Researcher: A histidine sits on a helix at this site, offering both a ring to pack against and hydrogen-bonding groups. The target is a YpoC-like domain-containing protein from Jeotgalibacillus, and the binder is a nanobody, numbered sequentially along its chain.

Target: MSSHKITLTDRYRHPLFFKETALELPVNSSSEYNLFQPLFNPDLQASYLSEEKPWEDIKKWVPILVEEWKVIEKSLASLYQSRSLEARPLMIEGISIFYMMLYWGNGRPVDLSGWEESVNDLLITCVNVHERLSFVMTRPDSYFAFIQLREMIGELHKLISKHLIMANKKTPG

Starting binder: QVQLVESGGGLVQAGGSLRLSCAASGFTLSFAYAAWYRQAPGKEREWVAAILDGGSTTKYADSVKGRFTISRDNAKNTVYLQMNSLKPEDTAVYYCYVLTARSYWGQGTQVTVSA

Here is the predicted structure of the unmutated complex.
Amino acid sequence: MSSHKITLTDRYRHPLFFKETALELPVNSSSEYNLFQPLFNPDLQASYLSEEKPWEDIKKWVPILVEEWKVIEKSLASLYQSRSLEARPLMIEGISIFYMMLYWGNGRPVDLSGWEESVNDLLITCVNVHERLSFVMTRPDSYFAFIQLREMIGELHKLISKHLIMANKKTPG
Amino acid sequence: QVQLVESGGGLVQAGGSLRLSCAASGFTLSFAYAAWYRQAPGKEREWVAAILDGGSTTKYADSVKGRFTISRDNAKNTVYLQMNSLKPEDTAVYYCYVLTARSYWGQGTQVTVSA
């Protein structure tokens, strides 16, 4: 396995997702879609290794995120039902999916450190995204954060899907 | 296929105005996410303004609020950026951007604001 050492730029620097600014990015990973090792891997691959920009091909990438969220959601529901202490890592993965859907759905790479300002620039957003995301980010291991995250992802998916349908109508000829 | 052609850039004195145009072909613009970005030499490309849904939803970067207006003309399938009270800091190449299933960029138009 080969890797590339990088230093995170400011927009990735958020302690919820990255404890250190030095990372190793995998090169030519055999995983079909590596979303979480590291977190935001497709965004990082585009930014540092000149790979495809997922925010420029949302028809491909949004379904990938949604399918992975379905797996994570089922695991989280089970963990909270059993009162397991292991929900936090999966909640962080789920929150990372929300960030990728949110920013890529608006044609932009993720902004983790500056999100409180940049989220105001986004037109394709769920209702009250700033307040709701702030709650989830502050209490990521809470059952109520899981419920809120699930609702936000579902709402955002519907909005992105609507835009894709409307924007793909053929020009009248 | 989608084509985006920007026009309207140029040299203008500080305090002046310019109107940028972005003519789209290959789809109906009225429902697409459309935006203007700009890139000054040596800087990262930055978002300036965006418009969604037949023009009823718009947003602006703080640095241009009150001075710039994004709009669209559905009959001409064109997005506009009206830039008033221009400052030297607005000097950049301005890019039209459209997001559908994929992203499309225009080639850019230069705006230069002299002191």
């Amino acid at each position: 396995m080969s890797s590339h050492k990088i230093t995170l730029t400011d927009r990735y620097r958020h302690p919820l997702f990255f404890k250190e600014t030095a990372l190793e990015l995998p090169v030519n990973s055999s995983s079909e879609y590596n979303l979480f090792q590291p977190l935001f891997n497709p965004d990082l691959q585009a930014s540092y290794l000149s790979e495809e920009k997922p925010w420029e091909d949302i028809k491909k990438w949004v379904p990938i995120l949604v399918e992975e969220w379905k797996v994570i959601e089922k695991s989280l529901a089970s963990l909270y039902q059993s009162r397991s202490l292991e929900a936090r890592p999966l909640m962080i993965e789920g929150i990372s999916i929300f960030y990728m859907m949110l920013y890529w759905g608006n044609g932009r790479p993720v902004d983790l450190s500056g999100w409180e300002e940049s989220v105001n620039d986004l037109l394709i957003t769920c209702v009250n995204v700033h307040e709701r995301l702030s709650f989830v980010m502050t209490r990521p291991d809470s059952y109520f954060a899981f419920i809120q995250l699930r609702e936000m992802i579902g709402e955002l998916h519907k909005l992105i899907s609507k835009h894709l349908i409307m924007a793909n109508k053929k020009t009248p000829g | 296929q989608v084509q985006l052609v920007e026009s309207g850039g140029g040299l203008v004195q500080a305090g002046g105005s310019l109107r940028l145009s972005c003519a789209a072909s290959g789809f109906t613009l009225s429902f697409a996410y459309a935006a203007w970005y700009r890139q000054a030499p040596g800087k990262e490309r930055e978002w300036v303004a965006a418009i969604l849904d037949g023009g009823s939803t718009t947003k602006y970067a703080d640095s241009v609020k009150g001075r710039f207006t994004i709009s669209r003309d559905n009959a001409k399938n064109t997005v506009y950026l009206q830039m008033n009270s221009l400052k030297p800091e607005d000097t950049a190449v301005y890019y039209c951007y459209v997001l559908t299933a994929r992203s499309y960029w225009g080639q850019g138009t230069q705006v230069t604001v002299s002191a």

Modeller: That histidine is the target's His163. All structures and outcomes here are computed, not measured. Each mutant is compared with the parent sequence, meaning the best design so far.

Researcher: If we swap in S103A, does the binder hold on any differently?

Modeller: Yes, its predicted hold weakens. Ser103, in CDR3, only grazes the target's Trp55 and Glu56, and the mutant has no reliable placement. Such marginal contacts don't explain the loss.

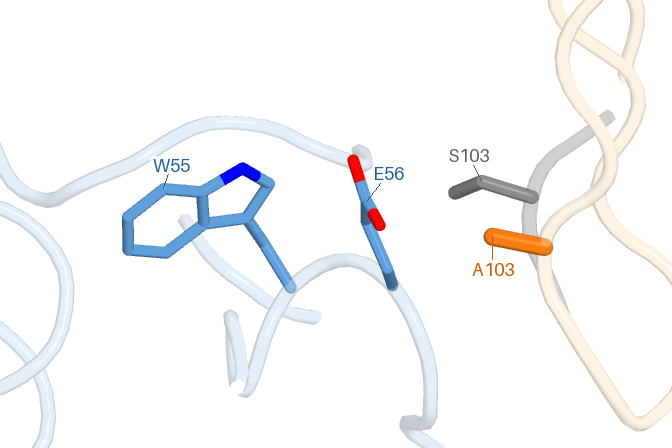
S103A near target Trp55 and Glu56, with the old side chain gray, the new one orange and target residues blue. In every panel, a dashed line is a polar contact in that particular model; some don't hold up in repeat predictions, and the text doesn't count them.

Researcher: Does G26A/L99A sacrifice binding strength?

Modeller: Yes, predicted strength falls, and the docking becomes uncertain. Gly26 in CDR1 just brushes target Thr171, while Leu99 in CDR3 packs against target Asn106 and His163. Shortening the leucine is a plausible cause, but the mutations aren't separated.

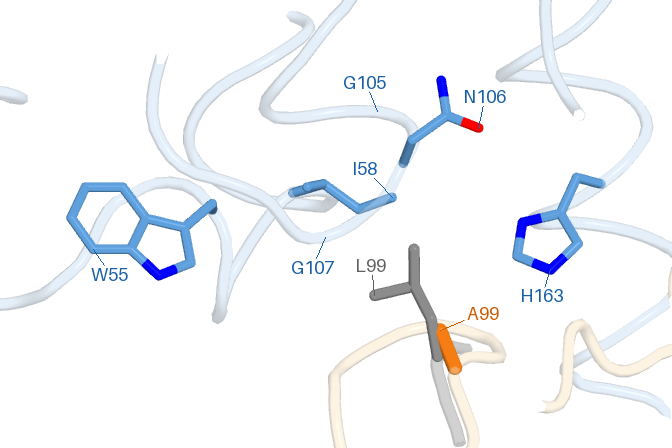
L99A, overlaid on the earlier pose, near target Asn106 and His163.

Researcher: How does Y33L affect affinity?

Modeller: Predicted affinity increases. Tyr33 in CDR1 lies against the target's Leu123, Ile124 and His163, whereas leucine rests on Ile124 alone. A smaller aliphatic side chain may fit this hydrophobic patch more comfortably. Y33L joins the parent sequence.

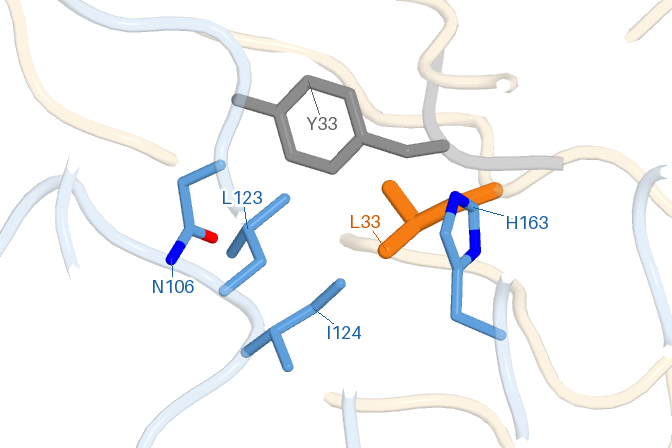
Y33L beside target Leu123, Ile124 and His163.

Researcher: Tell me whether A101E leaves binding better or worse.

Modeller: Far better, by prediction. Ala101 in CDR3 makes a backbone hydrogen bond with target Ile58 and touches target Lys59. Glutamate bonds backbone to backbone with both, and packs against that lysine and target Asn168. The extra pairing and reach probably help, and an acid suits a lysine neighbour. A101E carries forward.

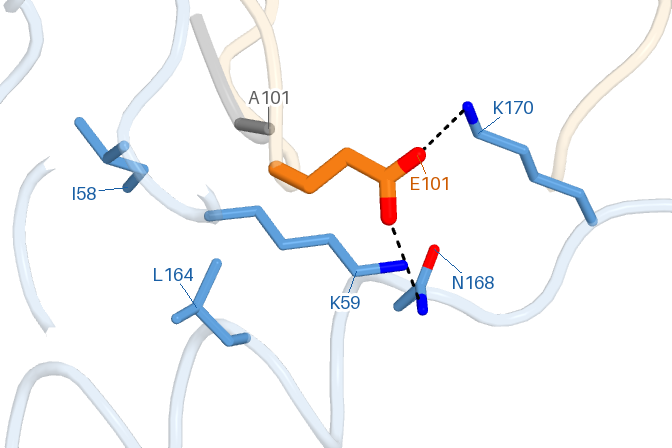
A101E beside target Ile58, Lys59 and Asn168.

Researcher: I'm tempted to drop S103A on this new parent sequence. Would I miss a better binder?

Modeller: No, it is predicted to bind about the same. Ser103 now packs against target Glu56 and pairs with its backbone. Alanine does both, so the hydroxyl seems dispensable in this setting. The parent sequence stands.

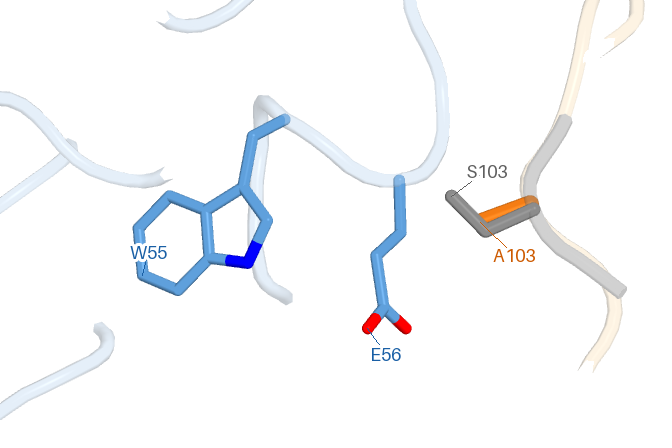
S103A beside target Trp55 and Glu56.

Researcher: What does F31Y/L33I do to binding?

Modeller: Nothing notable; predicted binding holds steady. In CDR1, Tyr31 rests on target Met166 just as phenylalanine does. Ile33 adds contact with target Leu123 but gives up a backbone bond to His163, while the binder's Thr100 gains one. The binder's Lys59 also leaves target Leu122. These shifts may cancel, and neither mutation is kept.

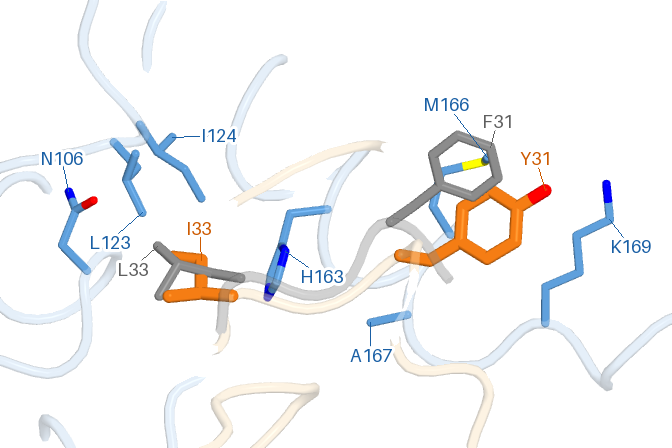
F31Y/L33I near target Leu123, Ile124, His163 and Met166.

Researcher: With A32D/Y104L, does the binder hold on any differently?

Modeller: Yes, its predicted grip is much weaker, with no dependable pose. Ala32 in CDR1 skims target His163 and Ala167, and Tyr104 in CDR3 has no lasting target contact. A charge may be poorly accommodated against that helix, or losing the tyrosine may unsettle the loop.

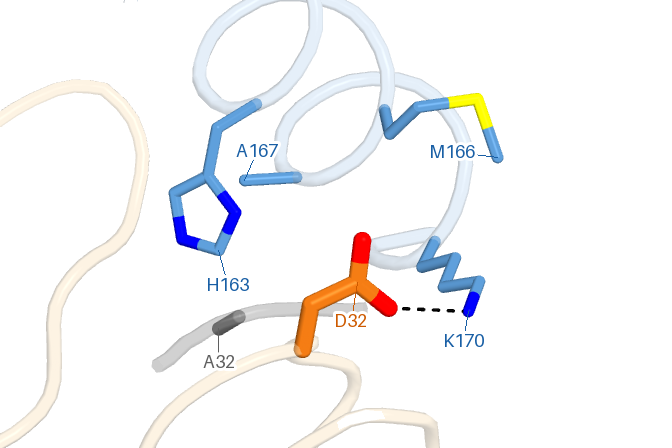
A32D near target His163 and Ala167.

Researcher: Does L33Y/E101G cost binding strength?

Modeller: Yes, in the model it does. Tyr33 touches target Leu123 and His163 in place of Ile124. Gly101 keeps both backbone bonds but cannot pack against target Lys59 and Asn168, and the binder's Leu99 loses packing too. Both mutations remove side chains favored earlier, so either could be responsible.

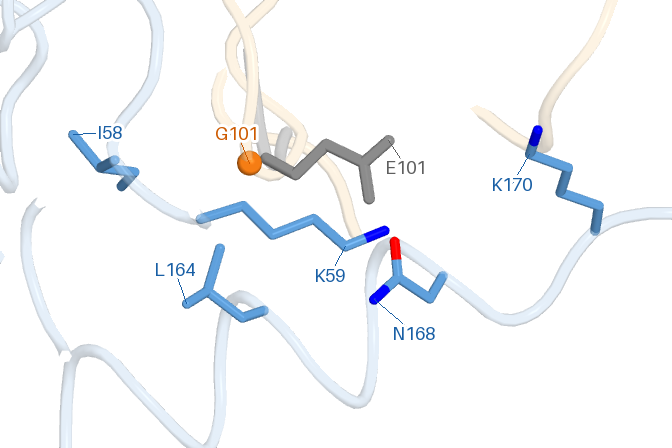
E101G beside target Ile58, Lys59 and Asn168.

Researcher: Evaluate the effect of L99I on affinity.

Modeller: Computed affinity decreases. Leu99 reaches the target's Ile58, Asn106, Gly107 and His163, and isoleucine retains only the last two. The binder's Tyr97 gains a hydrogen bond to Gly107, apparently without compensating. Branching nearer the backbone probably fills this space less well.

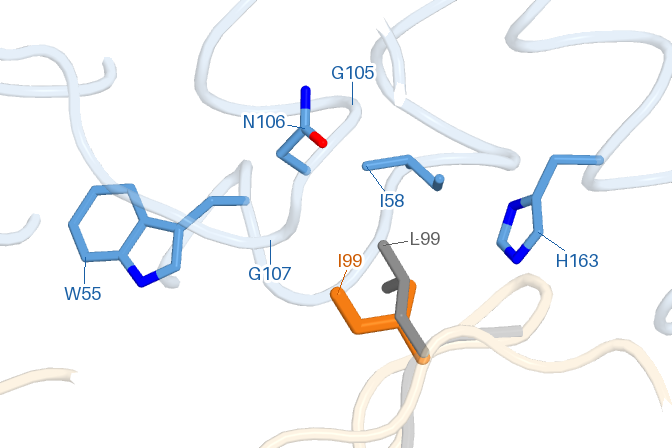
L99I among target Ile58, Asn106, Gly107 and His163.

Researcher: Does T100G/S103A leave binding better or worse?

Modeller: Better, as modelled. In CDR3, Thr100 packs against target Ala167, whereas Gly100 makes a backbone hydrogen bond with His163. Ala103 preserves the Glu56 contacts. Some contacts with target Leu122 go, but the binder's Tyr97 bonds to Gly107 and its Glu101 reaches Leu164. S103A alone is neutral on this parent sequence, so glycine is the likelier cause, perhaps letting the loop settle closer. Both carry forward.

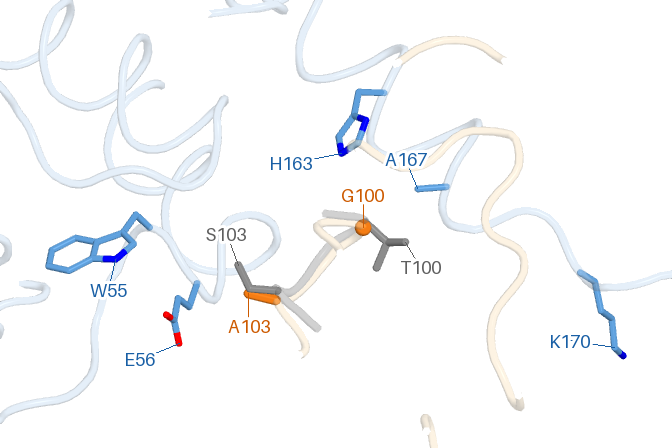
T100G/S103A near target Glu56, His163 and Ala167.

Researcher: Would dropping K59V from the panel mean missing a better binder?

Modeller: No, predicted binding declines sharply. This is the binder's Lys59, in CDR2, which hydrogen-bonds to the backbone of target Asn120 and lies against Asp121 and Leu123. Valine keeps the packing but cannot make the bond, so lysine's reach and charged tip probably matter.

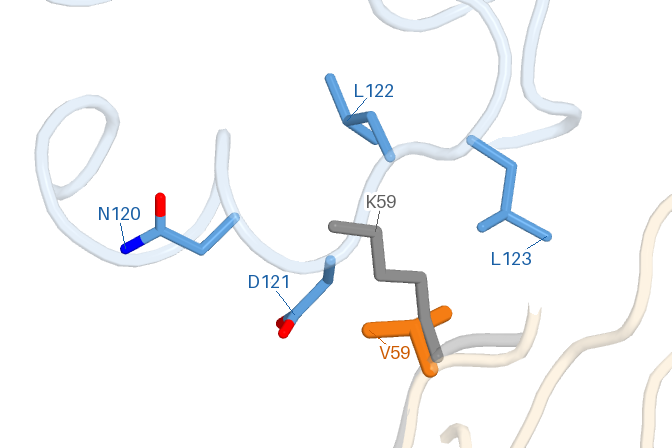
K59V beside target Asn120, Asp121 and Leu123.

Researcher: What does A50W do to binding?

Modeller: It greatly weakens predicted binding. Ala50 in CDR2 sits against target Leu123, and with tryptophan no convincing complex emerges. There is probably no room for so large a ring.

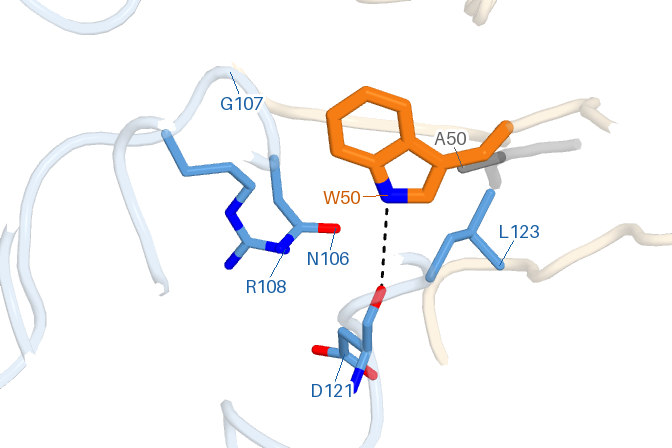
A50W near target Asp121 and Leu123.

Researcher: If we swap in L99Y, does the hold change?

Modeller: Yes, it is predicted to be far weaker. Tyrosine makes more contacts than leucine, including hydrogen bonds to the backbones of target Trp55, Ile58 and Trp104. But the binder's Glu101 loses its backbone bond to Ile58, its packing against Leu164 and the salt bridge it now has with target Lys59. The ring seems to gain its contacts by displacing a valuable neighbour.

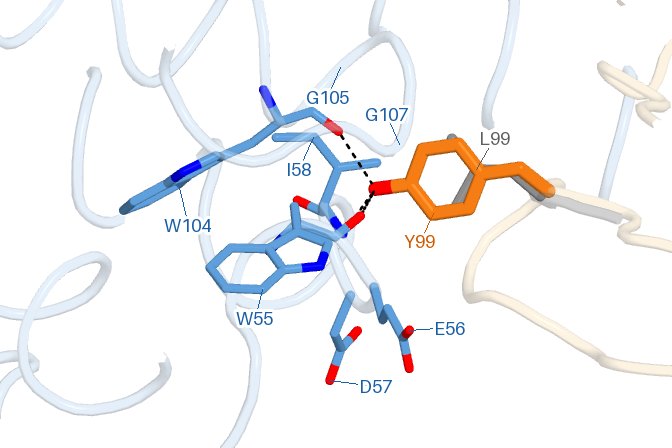
L99Y among target Trp55, Ile58 and Trp104.

Researcher: Does L33K/Y97S sacrifice strength?

Modeller: Yes, a great deal of predicted strength. Leu33, now against target Asn106, becomes a lysine that lies along Leu123 and Ile124 and hydrogen-bonds to His163. Ser97 in CDR3 loses tyrosine's bond to target Gly107, and the binder's Trp47, Leu52 and Thr57 each shed a contact. Charge on a hydrophobic patch and the missing bond could both contribute.

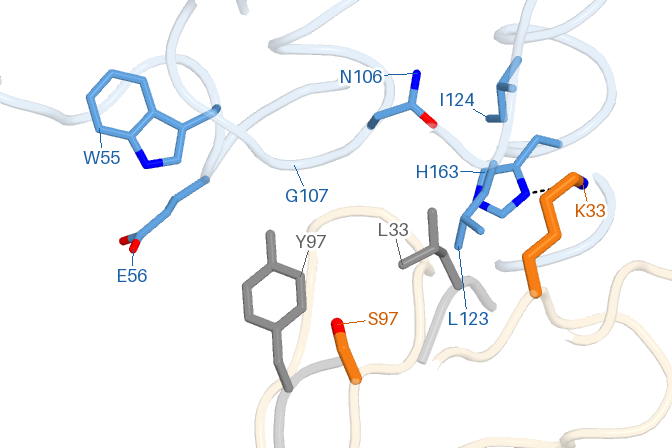
L33K/Y97S near target Gly107, Leu123, Ile124 and His163.

Researcher: What is the effect of T58N/G100S on affinity?

Modeller: Affinity is expected to decrease. Thr58 in CDR2 hardly reaches target Leu123, and asparagine makes no stable contact. Ser100 keeps the His163 bond, yet the binder's Tyr97 loses its hydrogen bond and Glu101 its salt bridge. Even a small side chain at 100 may shift CDR3, though T58N could contribute.

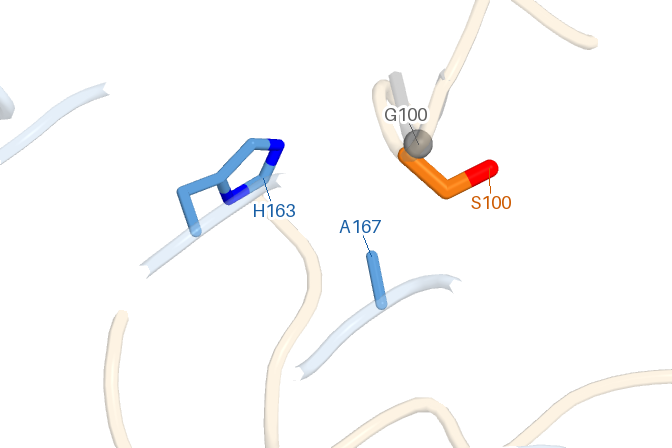
G100S beside target His163 and Ala167.

Researcher: Is binding better or worse with L52R/Y97V?

Modeller: Much worse in the prediction, and the mutant's position is unresolved. Leu52 in CDR2 covers target Leu123 and Ile124, an unpromising place for arginine's charge. Valine at 97 also lacks the hydroxyl that bonds to target Gly107. Either could account for the loss.

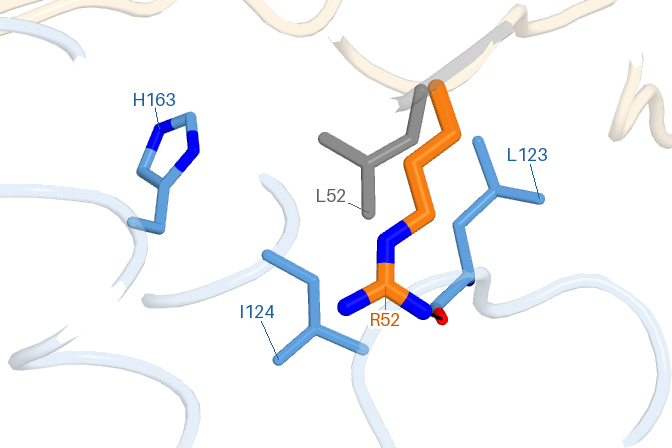
L52R near target Leu123 and Ile124.

Researcher: I'm tempted to drop S30E/A32F. Would I miss a better binder?

Modeller: Yes, keep it; it is predicted to bind better. In CDR1, neither serine nor glutamate at 30 engages the target consistently. Ala32 only brushes His163, whereas Phe32 packs against target Ala167. The ring plausibly covers more of that helix, though its effect isn't isolated. Both mutations enter the parent sequence.

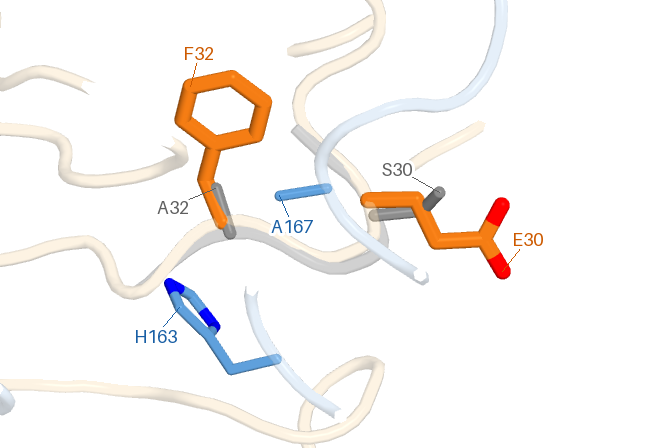
S30E/A32F near target His163 and Ala167.

Researcher: What does F31L/Y97F do to binding?

Modeller: Predicted binding weakens greatly. Leu31 keeps contact with target Met166 and adds Lys170, but loses Phe31's backbone bond to His163. Phe97 still touches target Gly107 but has no hydroxyl to bond with it. The binder's Glu101 loses its salt bridge as well. The damage can't be assigned to either mutation alone.

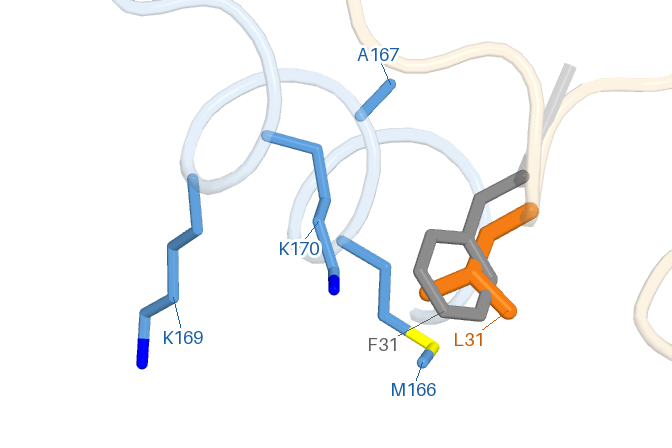
F31L beside target Met166 and Lys170.

Researcher: Which design is best overall?

Modeller: The one carrying S30E/A32F/Y33L/T100G/A101E/S103A. It is predicted to bind far better than the start, with a confidently modelled interface.

Final binder: QVQLVESGGGLVQAGGSLRLSCAASGFTLEFFLAAWYRQAPGKEREWVAAILDGGSTTKYADSVKGRFTISRDNAKNTVYLQMNSLKPEDTAVYYCYVLGERAYWGQGTQVTVSA

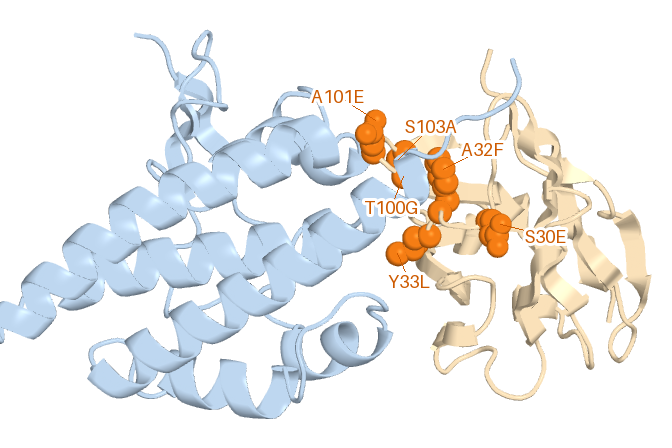
The final complex, with the target pale blue, the binder pale orange and side chains that differ from the start as orange spheres.

Researcher: So what does this target want from a binder?

Modeller: The predictions favor a CDR3 that pairs its backbone with the target's Glu56, Ile58, Lys59 and His163. In the binder, that goes with leucine at 99, glycine at 100 and glutamate at 101 for the salt bridge to target Lys59. Serine or alanine serves at 103 once Glu101 is present, and Arg102 pairs with target Asp57.

Around target Leu123 and Ile124, they favor modest hydrophobic side chains: Leu33, Ala50 and Leu52. The binder's Phe31 and Phe32 cover target Met166 and Ala167. Its Lys59 and Tyr97 supply hydrogen bonds to the backbones of target Asn120 and Gly107, although the evidence for Tyr97 comes only from double mutants.

They disfavor a bulky ring at 50 or 99, isoleucine at 99 and valine at 59. Charges at 32, 33 or 52 also look unwise, though each comes with a second mutation. Above all, they favor preserving the fit of CDR3 over adding contacts that disturb it.